# Tuning a minibinder against methyltransferase-like protein 23

The target is methyltransferase-like protein 23 from Hypsibius.

Target sequence: MNSRRNFTFKGTDSDRDLGELSGRLGQMPDNTSVSVTVTEVVDPDYSCYTWPSAVVLAQFIWHHRAELRGKIILEISAGTCLPGILAAKIGATVIVSEYALNPVAVERCRSQAVQNQVAVRTAGVIWGQVTADLSALPALDVVVLSDVFYDPVNFSDVLFTIDFLLTRHPLAKCYFAYQIRDDNWNVHFLLRRFGLQCRKIELADFGGAGGELAGSNLPGSTEIEMFECRRRSLS

Starting binder: SYSELENKQFKLKSWQRVERVLKDLIREVEESEDNDQEEKKSIEEDLEEVKEIVKQLKEIVKELEKEVAAQ

In silico complex, binder last:
Amino acid sequence: MNSRRNFTFKGTDSDRDLGELSGRLGQMPDNTSVSVTVTEVVDPDYSCYTWPSAVVLAQFIWHHRAELRGKIILEISAGTCLPGILAAKIGATVIVSEYALNPVAVERCRSQAVQNQVAVRTAGVIWGQVTADLSALPALDVVVLSDVFYDPVNFSDVLFTIDFLLTRHPLAKCYFAYQIRDDNWNVHFLLRRFGLQCRKIELADFGGAGGELAGSNLPGSTEIEMFECRRRSLS
Amino acid sequence: SYSELENKQFKLKSWQRVERVLKDLIREVEESEDNDQEEKKSIEEDLEEVKEIVKQLKEIVKELEKEVAAQ
């Protein structure tokens, strides 16, 4: 069973890059509107959804679009690839990753990009392993993740993969969106124990605080946090 | 493509880094004004688990190196 979902990102002259002041950024008219249409699939074996944290991550990419234009961006575990497709539409070079042994997921990402008149590269990921695709990546500017911290059994392997990428791409910035859960562990503690650290990014700083982003009903009432992630320096 | 040996070697190096980070964190807790014993104990328990992981990975890497040398 398939359904289509549309996301529309709109800019204004006043909202462009107010928080990004590291250099001269190009001034472009921001009446520009970008739409992304994805196909969601309900399938017992190969379901594909746009999860609430993915739309928050896409809004972050939209907000920073002037800075991200021309950059090389990896989206890990992309799902419907909404953030990656948006990044490609704003002019980034995009690599999306899916589980290396699931060719259906890889083909869906490619098909979604074609449906939106952009191209993406793909990379195979196995949490906790260095695949040939990961080792062959070009120098990355940005790594983005959504919905990767949902199963505690996999957290160490997810963190290994993040640490590998940050080690190999020391200039890359890493951002992740995380759904808040009602348990006693927290992401700061987990990252600290694996030699990583994070800084919370306030959703309001990039227009991600609303419940109906990009003309959609997402993220709704789901509580999402967003973080920048870095390796902890050794003393 | 990466071989099984190369993957285990990368994983061993990653866990060895974690072991060093946990030792640094224990020292930071010990040197803090609070010297939070509950936090320290929690980190020490994780360090013991990581030490066992490192030990097991070293053995696996040693066995894989023997296999590669015999080919």

All structures and effects on binding described here are computed predictions, not laboratory measurements.

## Along the binder's first helix

What does N7R do, near the start of the binder's first helix?

Prediction: The mutation is expected to hurt. The binder's Asn7 hydrogen-bonds to the backbone of Val130, in a target loop, and with arginine the complex has no reliable placement. A long, charged side chain may be a poor substitute for a compact amide here.

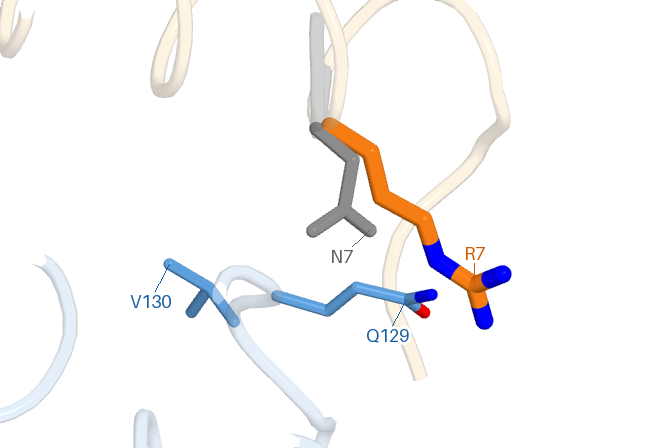
N7R laid onto the earlier pose near Gln129 and Val130, with the old side chain gray, the new one orange and target residues blue. In every panel, a dashed line is a polar contact in that particular model; the description keeps to bonds found in a majority of the models.

How does L25F fare, farther along the same helix?

Prediction: It ranks lower than the current lead, which is the starting design. The binder's Leu25 rests against the target's Arg192, whose hydrocarbon stem can partner a nonpolar group. With phenylalanine the binding mode becomes uncertain, perhaps because a rigid ring fits less easily than leucine's branch.

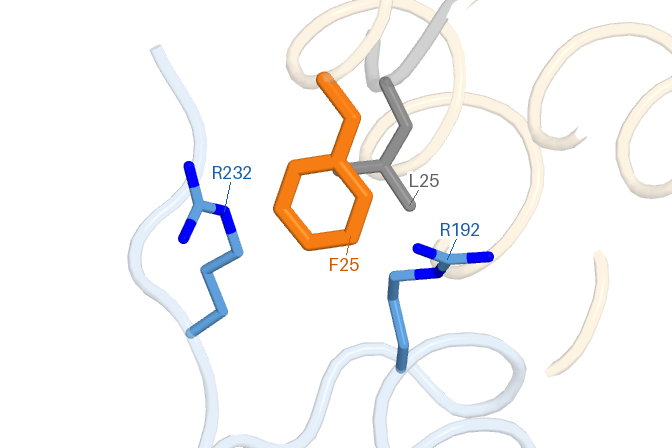
L25F beside target residues Arg192 and Arg232.

What about V21H, one helical turn back?

Prediction: Predicted affinity falls. The binder's Val21 sits against the target's Gly195, and the histidine variant finds no dependable position. Glycine lets a neighbor come very close to the backbone, which may leave little room for a larger, polar ring.

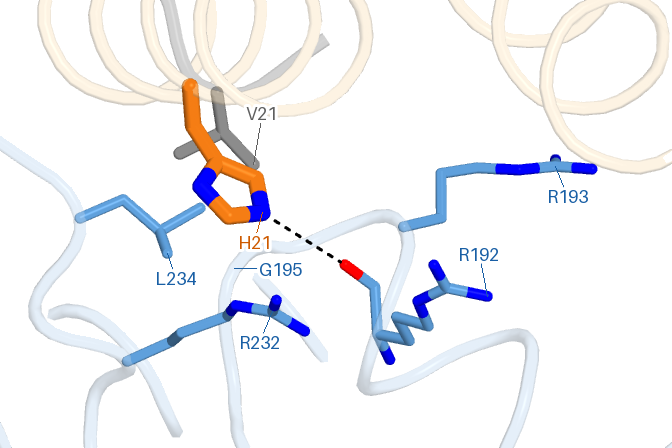
V21H among target residues Arg192, Gly195 and Leu234.

What happens when N7Q is paired with E33P, in the loop between the binder's helices?

Prediction: The pair is predicted to diminish binding. In the current lead, Asn7 bonds to the target's Val130 backbone, while Glu33 has no lasting contact. The variant cannot be placed with confidence, and this trial does not separate the longer amide from the stiffer loop.

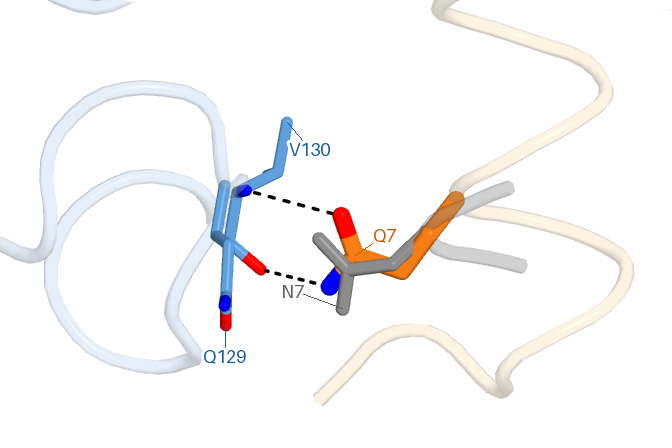
N7Q next to target residues Gln129 and Val130.

How does the first helix take K11Y?

Prediction: This variant ranks lower. The binder's Lys11 forms a salt bridge with the target's Asp157 and also lies against Phe160. Tyrosine could offer a ring to Phe160, but it has no positive charge for the aspartate, a likely reason that the modelled complex becomes unreliable.

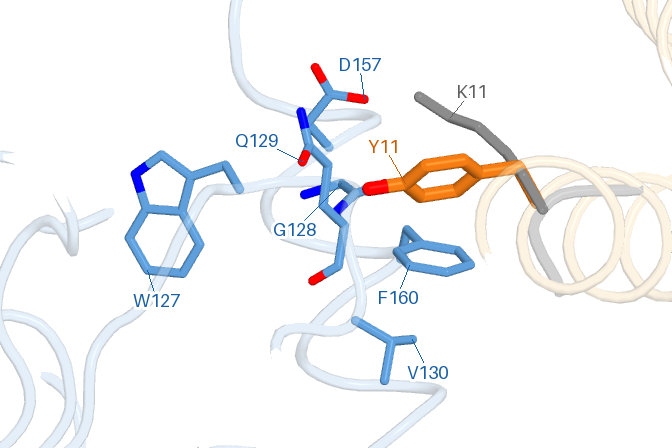
K11Y laid onto the earlier pose near target residues Asp157 and Phe160.

## The far half of the first helix

What comes of E28Y, toward the end of the helix?

Prediction: It is expected to hurt. The binder's Glu28 pairs its negative charge with the target's Arg232. Tyrosine cannot form that salt bridge, and no trustworthy arrangement emerges, which suggests that the charge helps hold this end of the helix in its original place.

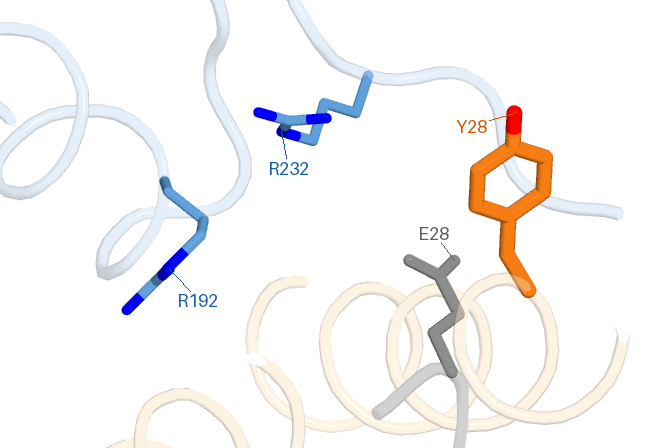
E28Y beside target residues Arg192 and Arg232.

And E28W together with V29F?

Prediction: The ranking is about level, so the current lead stays. The binder settles into a different pose, without the salt bridge from Glu28 to the target's Arg232. Trp28 only grazes the target's Asn184, while Phe29, replacing a valine with no steady contact, lies against Asn184 and Trp185. The tie therefore does not show that the original pose can spare the glutamate.

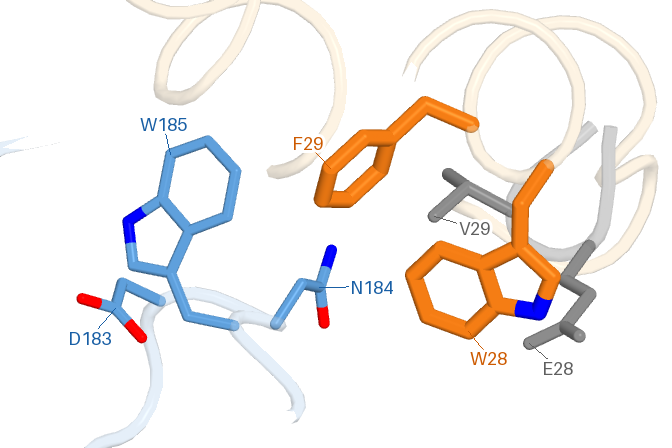
E28W and V29F near target residues Asp183, Asn184 and Trp185, with the old binder laid onto the new pose.

How does V21Y compare with the current lead?

Prediction: Predicted affinity drops. The close fit of the binder's Val21 against the target's Gly195 gives way to an uncertain complex, as it does with histidine. Both results suggest that this spot is too tight for a ring.

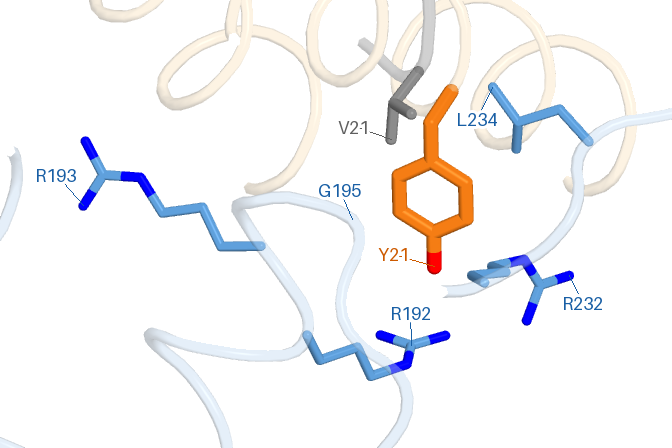
V21Y among target residues Arg192, Gly195 and Leu234.

## The binder's N-terminal end

What is the effect of N7P?

Prediction: The mutation is predicted to diminish binding. Proline lacks the side-chain amide with which the binder's Asn7 reaches the target's Val130 backbone, and it can distort a helix. Either could explain why the variant has no clear docking position.

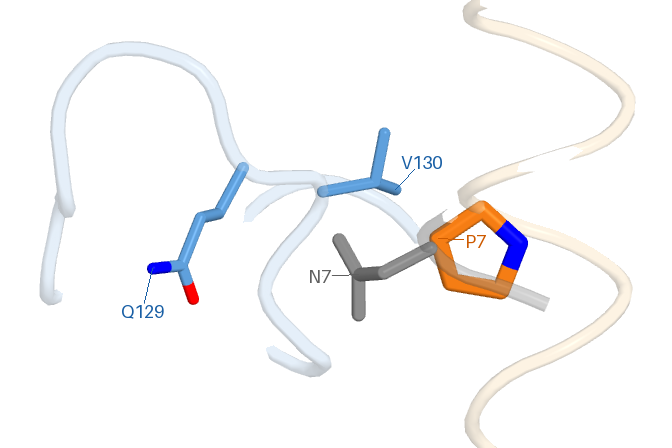
N7P next to target residues Gln129 and Val130.

What if K11I is combined with S42E, on the second helix?

Prediction: The combination ranks lower. Isoleucine cannot reproduce the salt bridge from the binder's Lys11 to the target's Asp157. Glutamate replaces Ser42, which hydrogen-bonds to the target's Arg193, and in principle its charge could suit that partner. No reliable complex results, however, and neither mutation can be blamed alone.

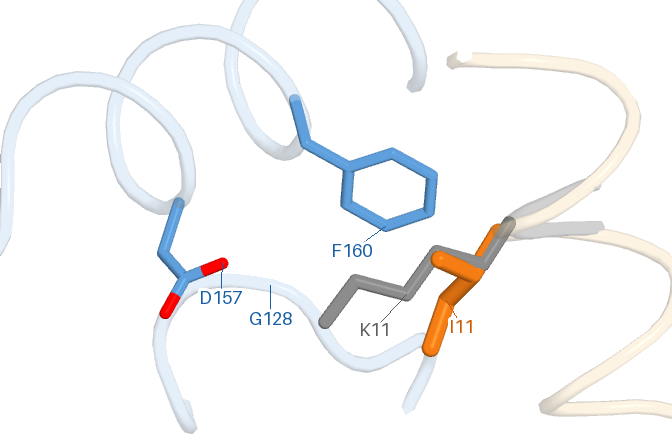
K11I laid onto the earlier pose near target residues Gly128, Asp157 and Phe160.

Where does F10K leave the design?

Prediction: Predicted affinity falls. The binder's Phe10 meets the target's Phe160, one aromatic ring against another, whereas the lysine variant has no well-defined placement. Trading a broad nonpolar face for a flexible, charged chain probably leaves this hydrophobic patch poorly covered.

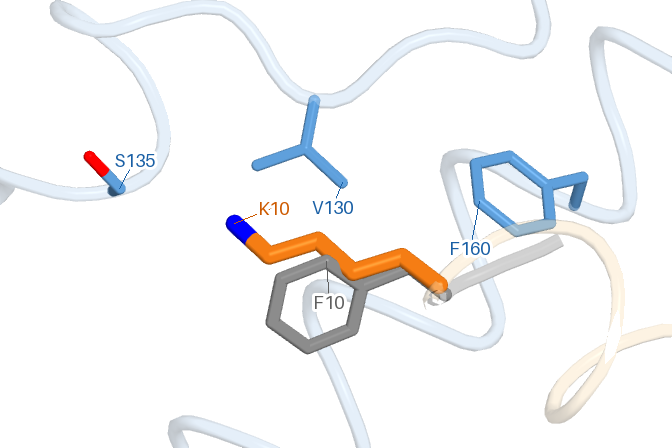
F10K laid onto the earlier pose near target residues Val130, Ser135 and Phe160.

What do S1G, at the binder's very tip, and N7Q do together?

Prediction: Predicted affinity rises sharply, and both mutations carry forward into the new current lead. Gly1 gives up the contact that Ser1 makes with the target's Ala132. Gln7 keeps the hydrogen bond to the target's Val130 backbone and also reaches Gln129.

Nearby, the binder's Tyr2 gains a contact with the target's Thr131 and a hydrogen bond to Ser135, and Lys11 now touches the target's Gly128. The binder's Arg17 loses its bond to the target's Arg232 backbone. The N-terminal end seems to settle more closely against the target, but neither mutation earns sole credit, especially as N7Q ranks lower when paired with E33P.

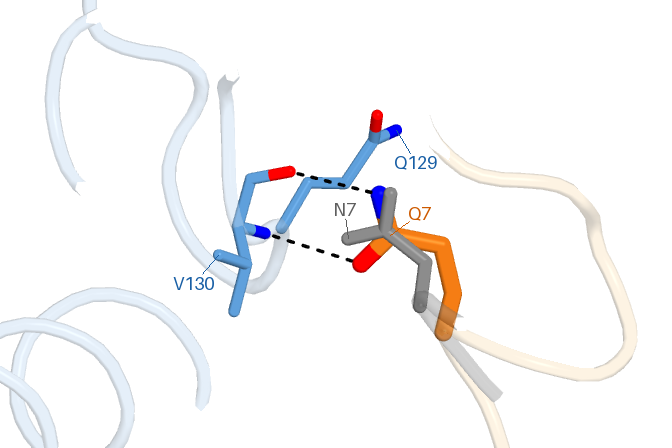
N7Q beside target residues Gln129 and Val130.

## The connecting loop and the center of the interface

What does E33P do by itself in the current lead?

Prediction: The ranking holds about steady, and the mutation is not kept. Neither glutamate nor proline at this binder loop position makes a lasting contact with the target, although the binder's Gln7 now also rests against the target's Val130. Proline is tolerated in this background, so the contacts leave its earlier result alongside N7Q unexplained.

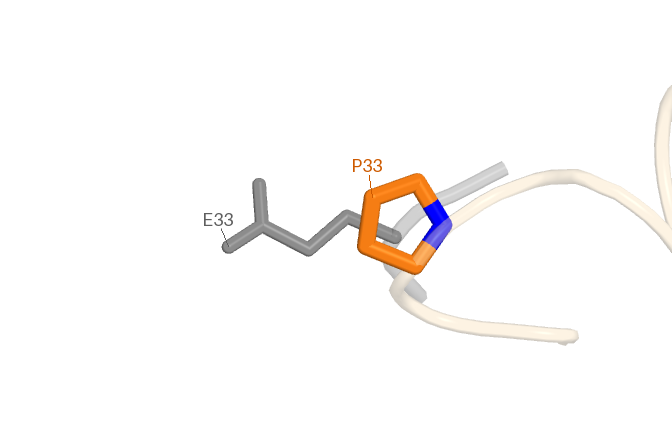
E33P, with no target residue close enough to be drawn.

How do R17Y on the first helix and E52M on the second fare?

Prediction: They are expected to hurt badly. The binder's Arg17 forms a salt bridge with the target's Asp163 and hydrogen-bonds to the backbone of Phe194 and Gly195, despite lying against the like-charged Arg231. Glu52 has no steady target contact. The variant cannot be docked reliably, and losing the arginine's polar network is the likelier cause, though the mutations are not tested separately.

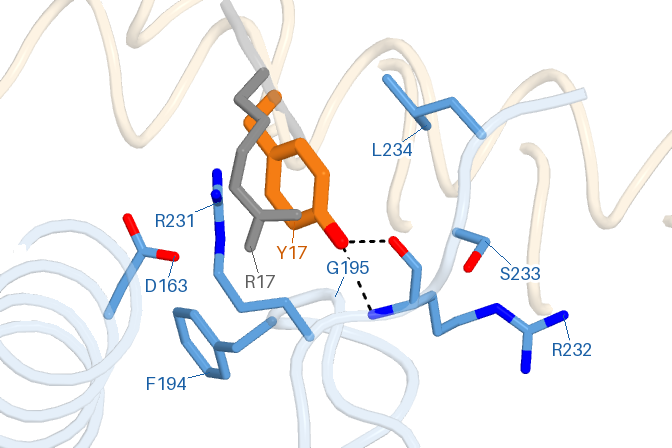
R17Y among target residues including Asp163, Phe194, Gly195 and Arg231.

What does S14F bring to the middle of the first helix?

Prediction: It is predicted to boost binding, and it joins the current lead. The binder's Ser14 touches the target's Phe160 and hydrogen-bonds to Asp163. Phe14 gives up that bond but nestles among the target's Leu159, Phe160, Asp163 and Phe194. The ring appears to fill a largely hydrophobic space that serine leaves open.

The surroundings adjust too. The binder's Trp15 reaches the target's Ser156, Arg20 meets Leu234, and Arg17 exchanges its backbone bond to Phe194 for one to Arg232. The binder's Tyr2 and Leu22 lose touch with the target's Thr131 and Arg192, respectively.

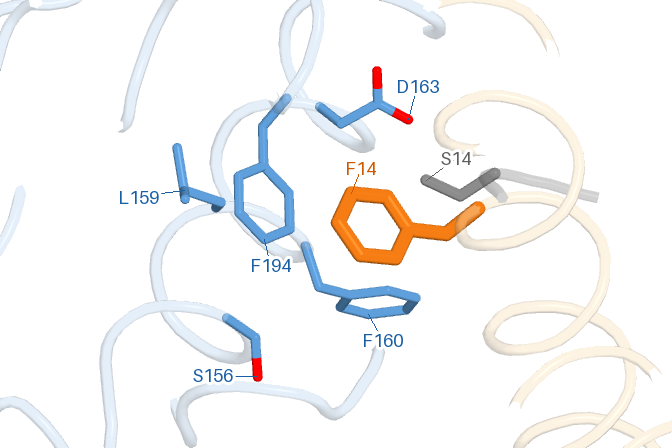
S14F among target residues Ser156, Leu159, Phe160, Asp163 and Phe194.

## Around the rim of the interface

What follows from D24H, later in the first helix?

Prediction: Predicted affinity is about the same, and Asp24 stays. This binder aspartate hydrogen-bonds to both the side chain and backbone of the target's Ser235, whereas histidine leans on Leu234. The binder's Arg20 and Val21 also lose their respective contacts with the target's Leu234 and Arg232. The flexible-looking end of the target chain may accept either kind of interaction.

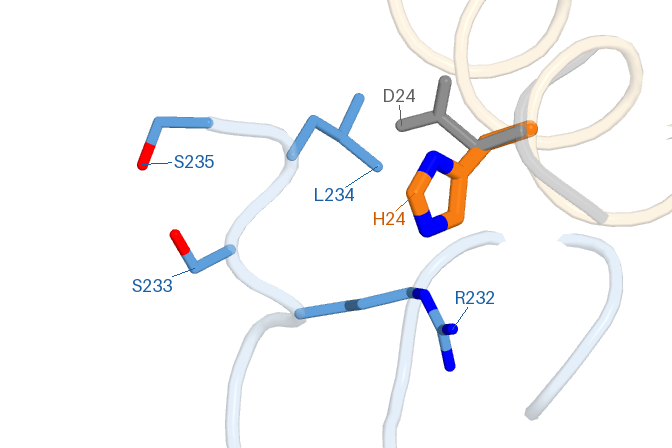
D24H beside target residues Arg232, Ser233, Leu234 and Ser235.

What about I43L, on the second helix?

Prediction: It ranks about even with the current lead and is not adopted. The binder's Ile43 touches the target's Arg193, while leucine makes no steady contact. That touch probably contributes little, since the binder's Ser42 and Asp46 already engage the same arginine.

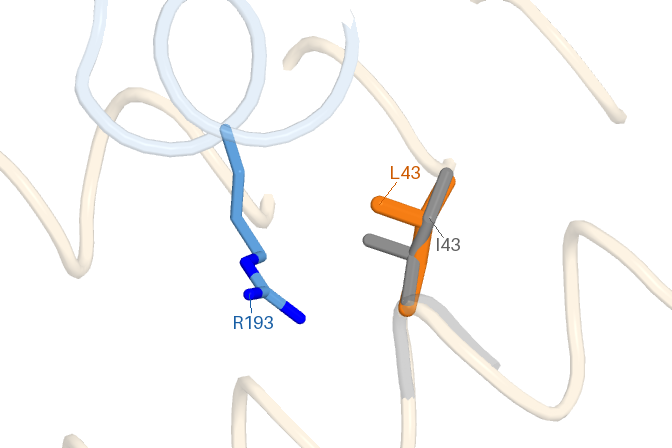
I43L near target residue Arg193.

How does K11R compare?

Prediction: Predicted binding is essentially unchanged, so the binder keeps Lys11. Arginine preserves the salt bridge to the target's Asp157 and the contact with Phe160, and turns a simple touch on Gly128 into a backbone hydrogen bond. Meanwhile, the binder's Arg17 loses its bonds to the backbone of the target's Gly195 and Arg232. Set beside the tyrosine and isoleucine variants, this suggests that positive charge is what position 11 needs.

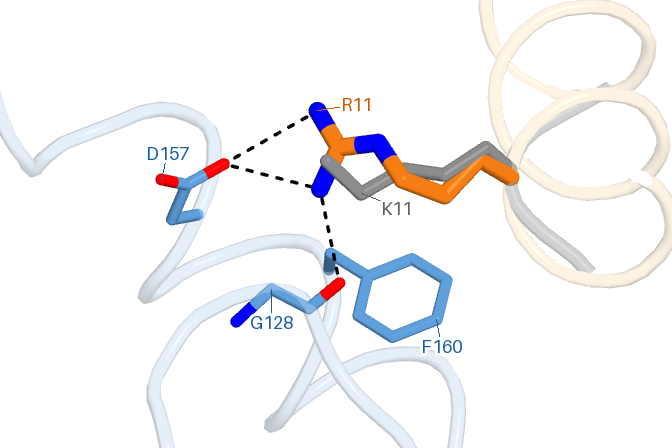
K11R beside target residues Gly128, Asp157 and Phe160.

## What this target wants from a binder

The best design carries S1G, N7Q and S14F. It ranks far higher than the starting binder, with a confidently predicted interface.

Final binder: GYSELEQKQFKLKFWQRVERVLKDLIREVEESEDNDQEEKKSIEEDLEEVKEIVKQLKEIVKELEKEVAAQ

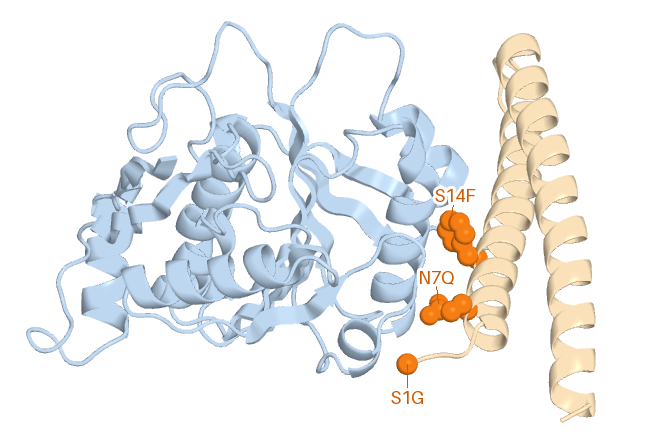
The final complex, with the target pale blue, the binder pale orange and the side chains that differ from the start as orange spheres.

The predictions favor a helix with an aromatic center. The binder's Phe10 and Phe14 cover the target's Phe160, while Phe14, Trp15 and Val18 meet Phe194. Around that center they favor complementary charges: lysine or arginine at binder position 11 for the target's Asp157, Arg17 for Asp163 and the nearby backbone, and Glu28 for Arg232.

At the N-terminal end, the favored combination is Gly1 with Gln7, whose amide bonds to the target's Val130 backbone. Farther along, aliphatic Val21 and Leu25 suit the surface around the target's Gly195 and Arg192. The second helix offers Glu39 to the target's Arg192, and Ser42 and Asp46 to Arg193, though none of these is tested alone. Binder positions 24, 33 and 43 tolerate the substitutions tried in the improved designs.

The predictions argue against rings at binder positions 21 and 25, arginine or proline at 7, and lysine at 10. They also disfavor giving up the charges at 11, 28 and, on less direct evidence, 17.